Substitutions in a minibinder against a DUF1259 protein

The target is a bacterial DUF1259 domain-containing protein.

Target sequence: MCFGRSVKMGDVILGGDMGVNTWAAFAGTNENAIIDGDFAVLENELQSVLKALRKGDINIVAIHQHMTLEHPRMIFLHYWGRGNAKNLANTVKEALKLTK

Starting binder sequence: ELVFTDDPAELRRLIKEEAEKRGLVLADVLDILLPEGVSVFIIPPSPNPDESLRAAFRRLRRANPDVFERAMRERRPVLVLDAGREVVPAHISQ

Every structure and binding outcome here is predicted from models of the target and binder together, and none is measured.

1. The first mutant of the binder carries L33N, S39W and M72T. In the starting template, L33 rests against target F26, A89 and K93, S39 forms a backbone hydrogen bond with target C2, and M72 touches target C2 and F3. The mutant is expected to reduce affinity sharply, and the template stays. No reliable complex emerges. Polar asparagine may suit the nonpolar patch around target F26 poorly, but any of the substitutions could be responsible.

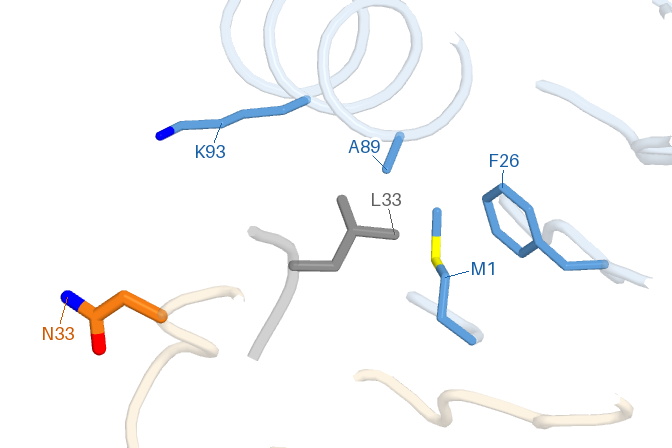
L33N near target M1, F26, A89 and K93, overlaid on the template's pose, with the old side chain gray, the new one orange and target residues blue. Only one of the repeated predictions is pictured each time, with dashes for its possible hydrogen bonds; the description keeps to bonds found in a majority of the models.

2. Next come L26F, I32E and V80I. Binder L26, in a loop, grazes target N30, helical I32 lies against target K86, A89, N90 and K93, and V80, in strand 2, has no lasting contact. Together they are expected to enhance affinity, and the mutant becomes the template. The new phenylalanine meets target F26, A27, G28, T29 and A85. E32 hydrogen-bonds to target N90 and forms a salt bridge with K93, while I80 touches target A25 and pairs its backbone with A24 and F26. Better packing and strand pairing probably contribute, though no substitution is isolated.

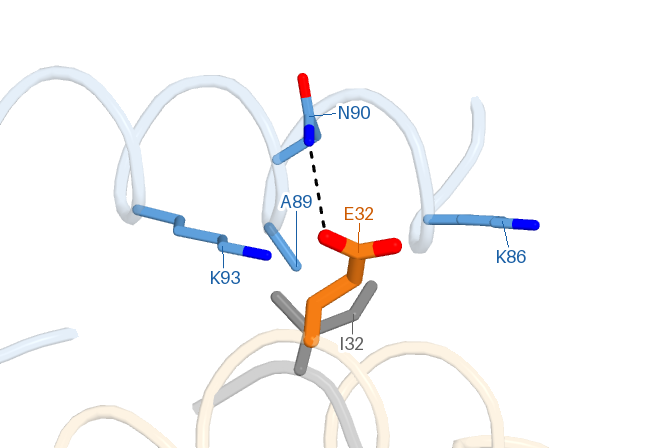
I32E beside target K86, A89, N90 and K93.

3. This mutant combines E32D, L53N and D82Q. Binder E32 bonds to target N90 and K93, L53 in helix 3 covers target A25, A27, I34 and D36, and D82 pairs its backbone with target F26. A large reduction in affinity is expected, so all are dropped. The model finds no convincing binding mode. Aspartate may fall short of glutamate's partners, and asparagine may be too polar for the surface beneath L53.

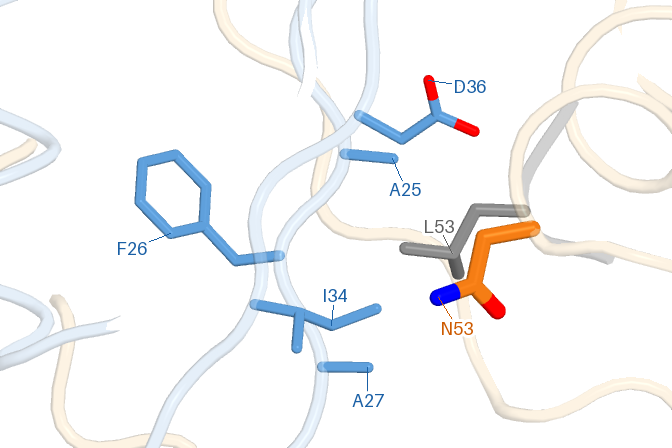
L53N overlaid on the template's pose, with target A25, F26, A27, I34 and D36.

4. F57E and M72G alter helices 3 and 4, where binder F57 leans on target W23 and M72 now touches target G15. Affinity is expected to be enhanced, and both enter the template. E57 still meets W23, G72 makes a backbone hydrogen bond with target R5, and binder R61 gains contact with target D17, G19 and N21. Removing bulk may let these helices settle against the target's loops, but the credit cannot be divided.

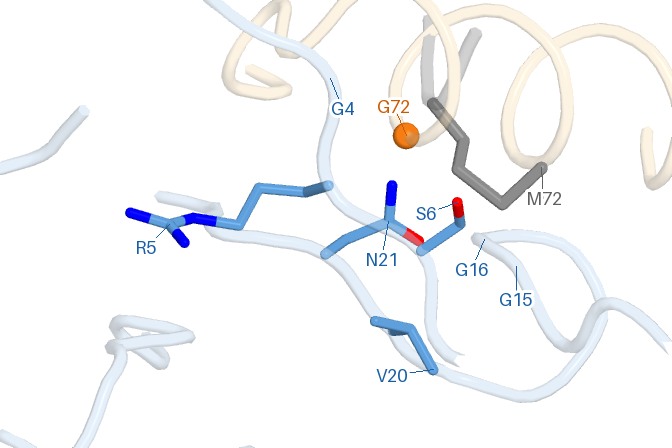
M72G among target G4, R5, S6, G15, G16, V20 and N21.

5. I92E changes a binder loop residue with no persistent target contact. Affinity is expected to stay about the same, and the template is retained. E92 only brushes target R82, probably too loosely for the opposite charges to matter.

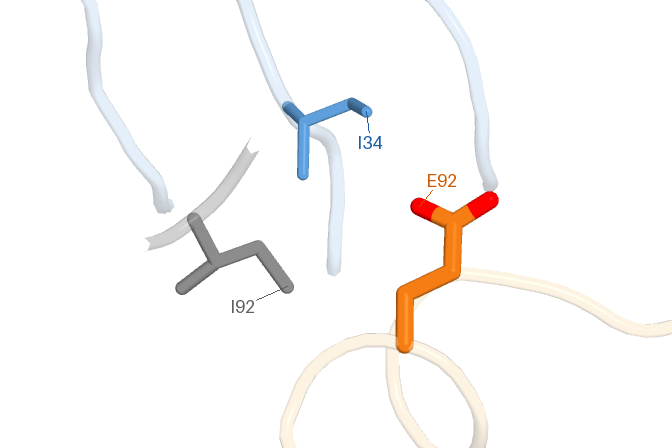
I92E near target I34, with the earlier binder overlaid on the new pose.

6. F26T is paired with F68K. Binder F26 contacts target F26, A27, G28, A33 and A85, while F68 touches target G16 and hydrogen-bonds through backbone to N21. The pair is expected to reduce affinity greatly and is discarded. No dependable pose results. Threonine probably cannot fill the ring's space, although the new charge at 68 may also hurt.

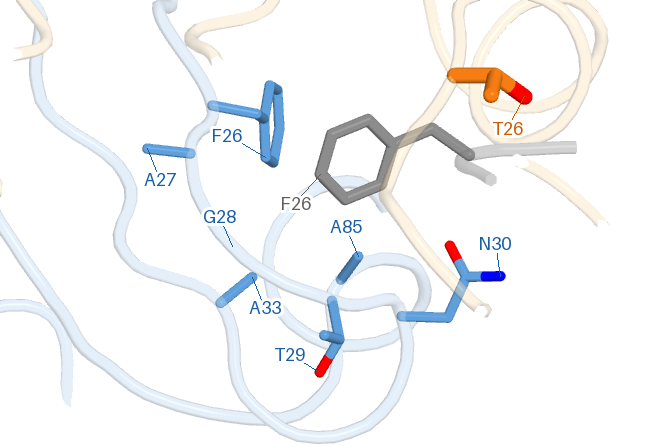
F26T with target F26, A27, G28, T29, N30, A33 and A85.

7. The substitutions here are D82N and Q94R. Binder D82 pairs with the backbone of target F26 and touches A27, whereas the terminal Q94 has no regular partner. Little change in affinity is expected, so neither is adopted. N82 repeats the aspartate's contacts and R94 stays free, suggesting that the charge at 82 matters little.

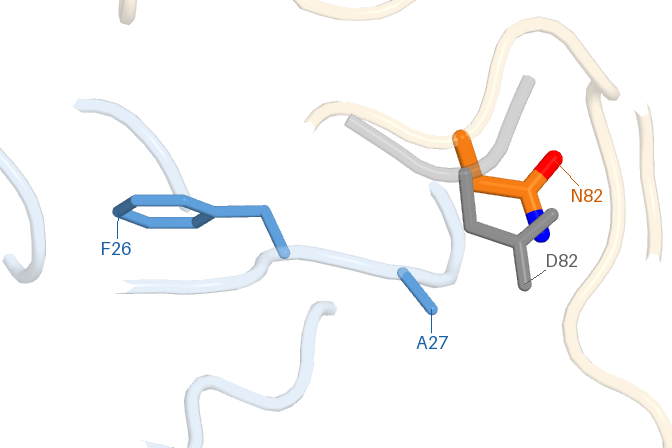
D82N alongside target F26 and A27.

8. E74H and Q94Y replace binder residues in helix 4 and at the chain's end, neither in sustained contact with the target. The mutant is expected to reduce affinity severely, leaving the template in place. Its docking is uncertain, and the earlier contacts do not explain why.

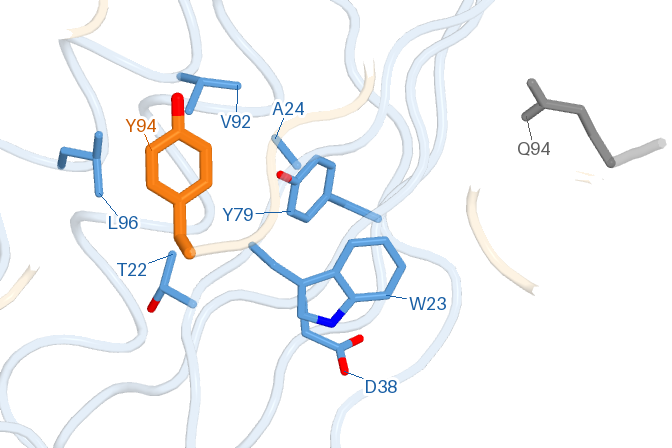
Q94Y overlaid on the template's pose, with target T22, W23, A24, D38, Y79, V92 and L96.

9. V29I, E69H and A71S come together. Binder V29 in helix 2 sits against target F26, A85 and A89, E69 touches target D17, and A71 skims target N21. Expected affinity is much reduced, and none is kept. The complex cannot be modelled with confidence. Isoleucine may crowd a site that fits valine, though the helix 4 substitutions are also candidates.

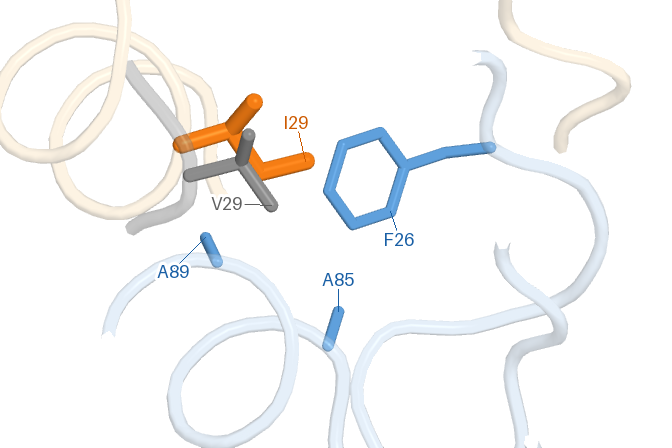
V29I facing target F26, A85 and A89.

10. L33F enlarges the binder leucine lying against target F26, A89 and K93. This is expected to reduce affinity, so leucine stays. The ring reaches further, to target V92 and L96, but binder F26 loses contact with target F26, A27 and G28. Extra bulk at one position apparently displaces useful packing at another.

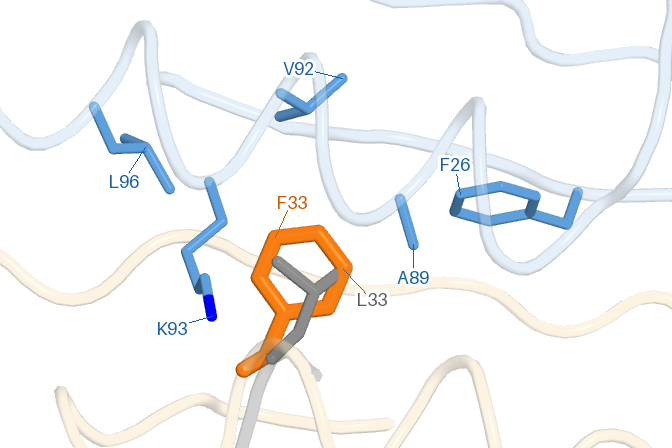
L33F with target F26, A89, V92, K93 and L96.

11. D82V changes the strand 2 aspartate that pairs with target F26 and touches A27. The substitution is expected to enhance affinity and joins the template. Valine keeps the same partners. Since the mutant with uncharged asparagine showed no gain, the likely benefit is a nonpolar, β-branched side chain that favors a strand and suits the neighboring alanine.

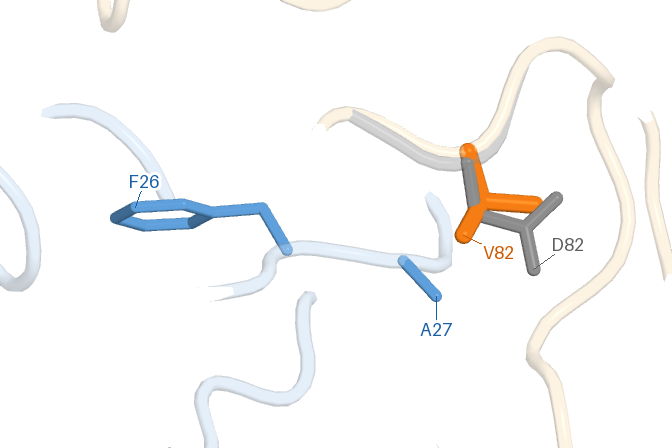
D82V alongside target F26 and A27.

12. This mutant has R73K and I80F. Binder R73 lightly touches target G4, and I80 contacts target A25 while pairing with A24 and F26. A steep reduction in affinity is expected, and the template stands. K73 behaves like the arginine. F80 keeps the pairing and adds target W23, but binder F26 loses target A33, E69 loses target D17 and R75 loses target G4. The ring may be nudging its neighbors out of place.

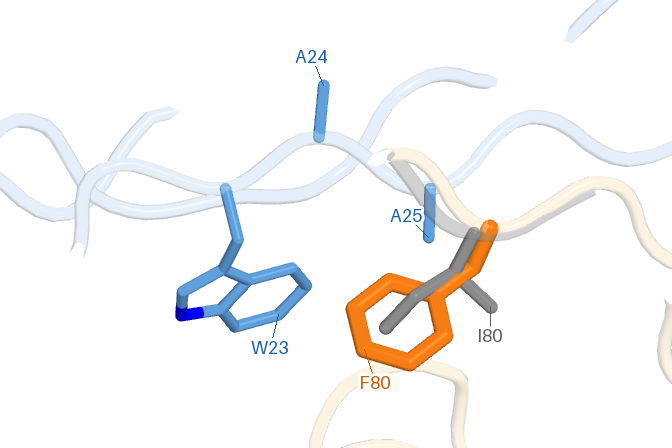
I80F over target W23, A24 and A25.

13. G72Q, R73E and I80Y follow. Binder G72 bonds to the backbone of target R5, R73 grazes target G4, and I80 lies along target A24 to F26. These are expected to reduce affinity substantially and are set aside. Y80 reaches target W23, but Q72 loses the R5 bond and E73 has no steady partner. The binder shifts, pulling its F26 from target T29 and A33 and its L53 from target A27. Bulk at 80 is again a suspect, as is the side chain at 72.

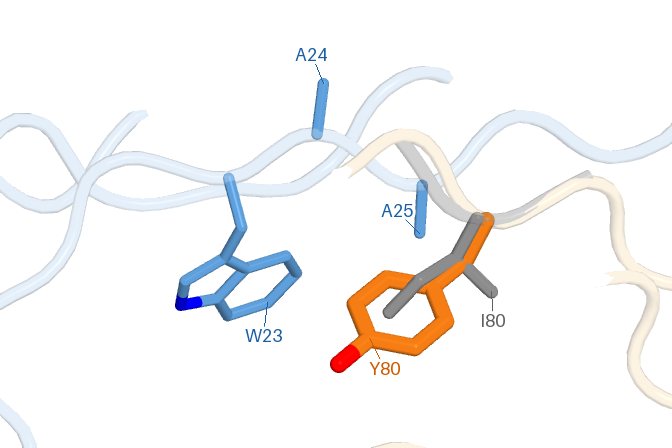
I80Y over target W23, A24 and A25.

14. L2A accompanies E32L. Binder L2 has no stable contact, while E32 touches target K86 and A89, hydrogen-bonds to N90 and forms a salt bridge with K93. Enhanced affinity is expected, and this becomes the template. The pose shifts: A2 brushes target C2, and L32 lies against target K86, A89 and N90, with a backbone hydrogen bond to K93. The salt bridge is thus dispensable in the model. Leucine may fit the alanine and the lysine's nonpolar stem better, though L2A could contribute.

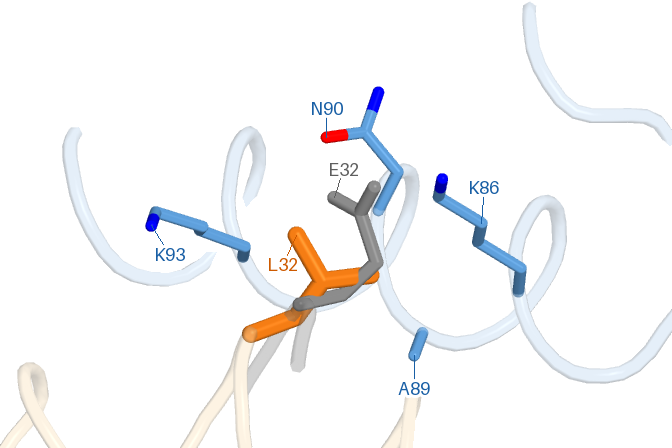
E32L beside target K86, A89, N90 and K93.

15. E69L and V78L alter binder E69, which touches target D17, and V78, whose backbone pairs with target T22 and A24. They are expected to reduce affinity markedly and are not carried forward. No trustworthy complex forms. Leucine favors strands less than valine does and may weaken the pairing, but the loss of E69 could matter too.

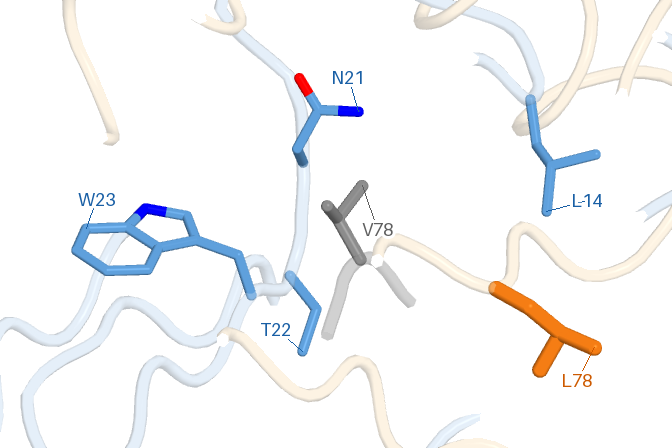
V78L overlaid on the template's pose, with target L14, N21, T22 and W23.

16. E69N, R70T and I80F are combined. Binder E69 meets target D17, R70 skims target S6, and I80 lies along target A24 to F26. Affinity is expected to be far lower, and the template is unchanged. The binder's placement is unresolved. The result fits the other mutants with a ring at 80 or a replacement at 69, although neither change is tested alone.

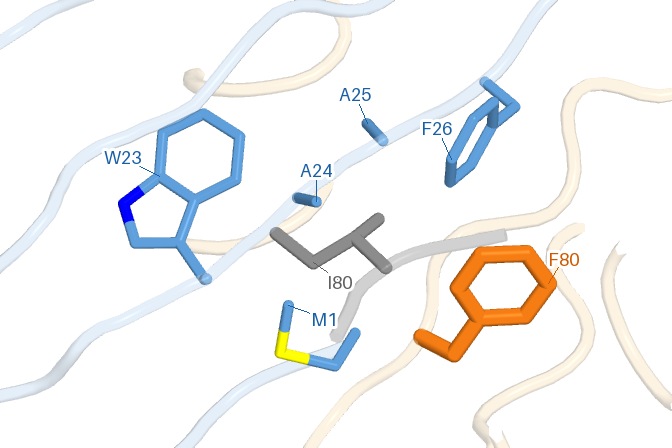
I80F with target M1, W23, A24, A25 and F26.

The best design is mutant 14, carrying L2A, L26F, I32L, F57E, M72G, V80I and D82V. Its interface is modelled with confidence, and it is expected to enhance affinity greatly over the start.

Final binder sequence: EAVFTDDPAELRRLIKEEAEKRGLVFADVLDLLLPEGVSVFIIPPSPNPDESLRAAERRLRRANPDVFERAGRERRPVLILVAGREVVPAHISQ

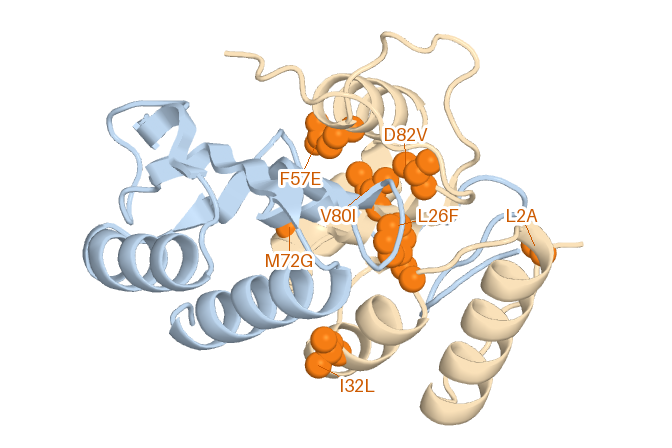
The final complex, with the target pale blue, the binder pale orange and side chains that differ from the start as orange spheres.

The predictions favor a binder strand that pairs with target T22 to F26 through compact, β-branched residues: V78, I80 and V82. They also favor close nonpolar packing around target F26 and the helix bearing A85, A89 and K93, supplied by an aromatic ring at binder 26, valine at 29 and leucines at 32 and 33. Binder L53 covers target A25, A27 and I34, while R54, never varied, supplies a positive charge for target D36 and D38. Near the target's loops, the best design has glycine at 72 and retains F68 and E69.

The predictions argue against enlarging binder position 33. Less certainly, because these changes come only in combinations, they discourage rings at 80, small polar residues at 26, 33 or 53, and replacing E69. Added bulk appears to help only when the neighboring contacts survive.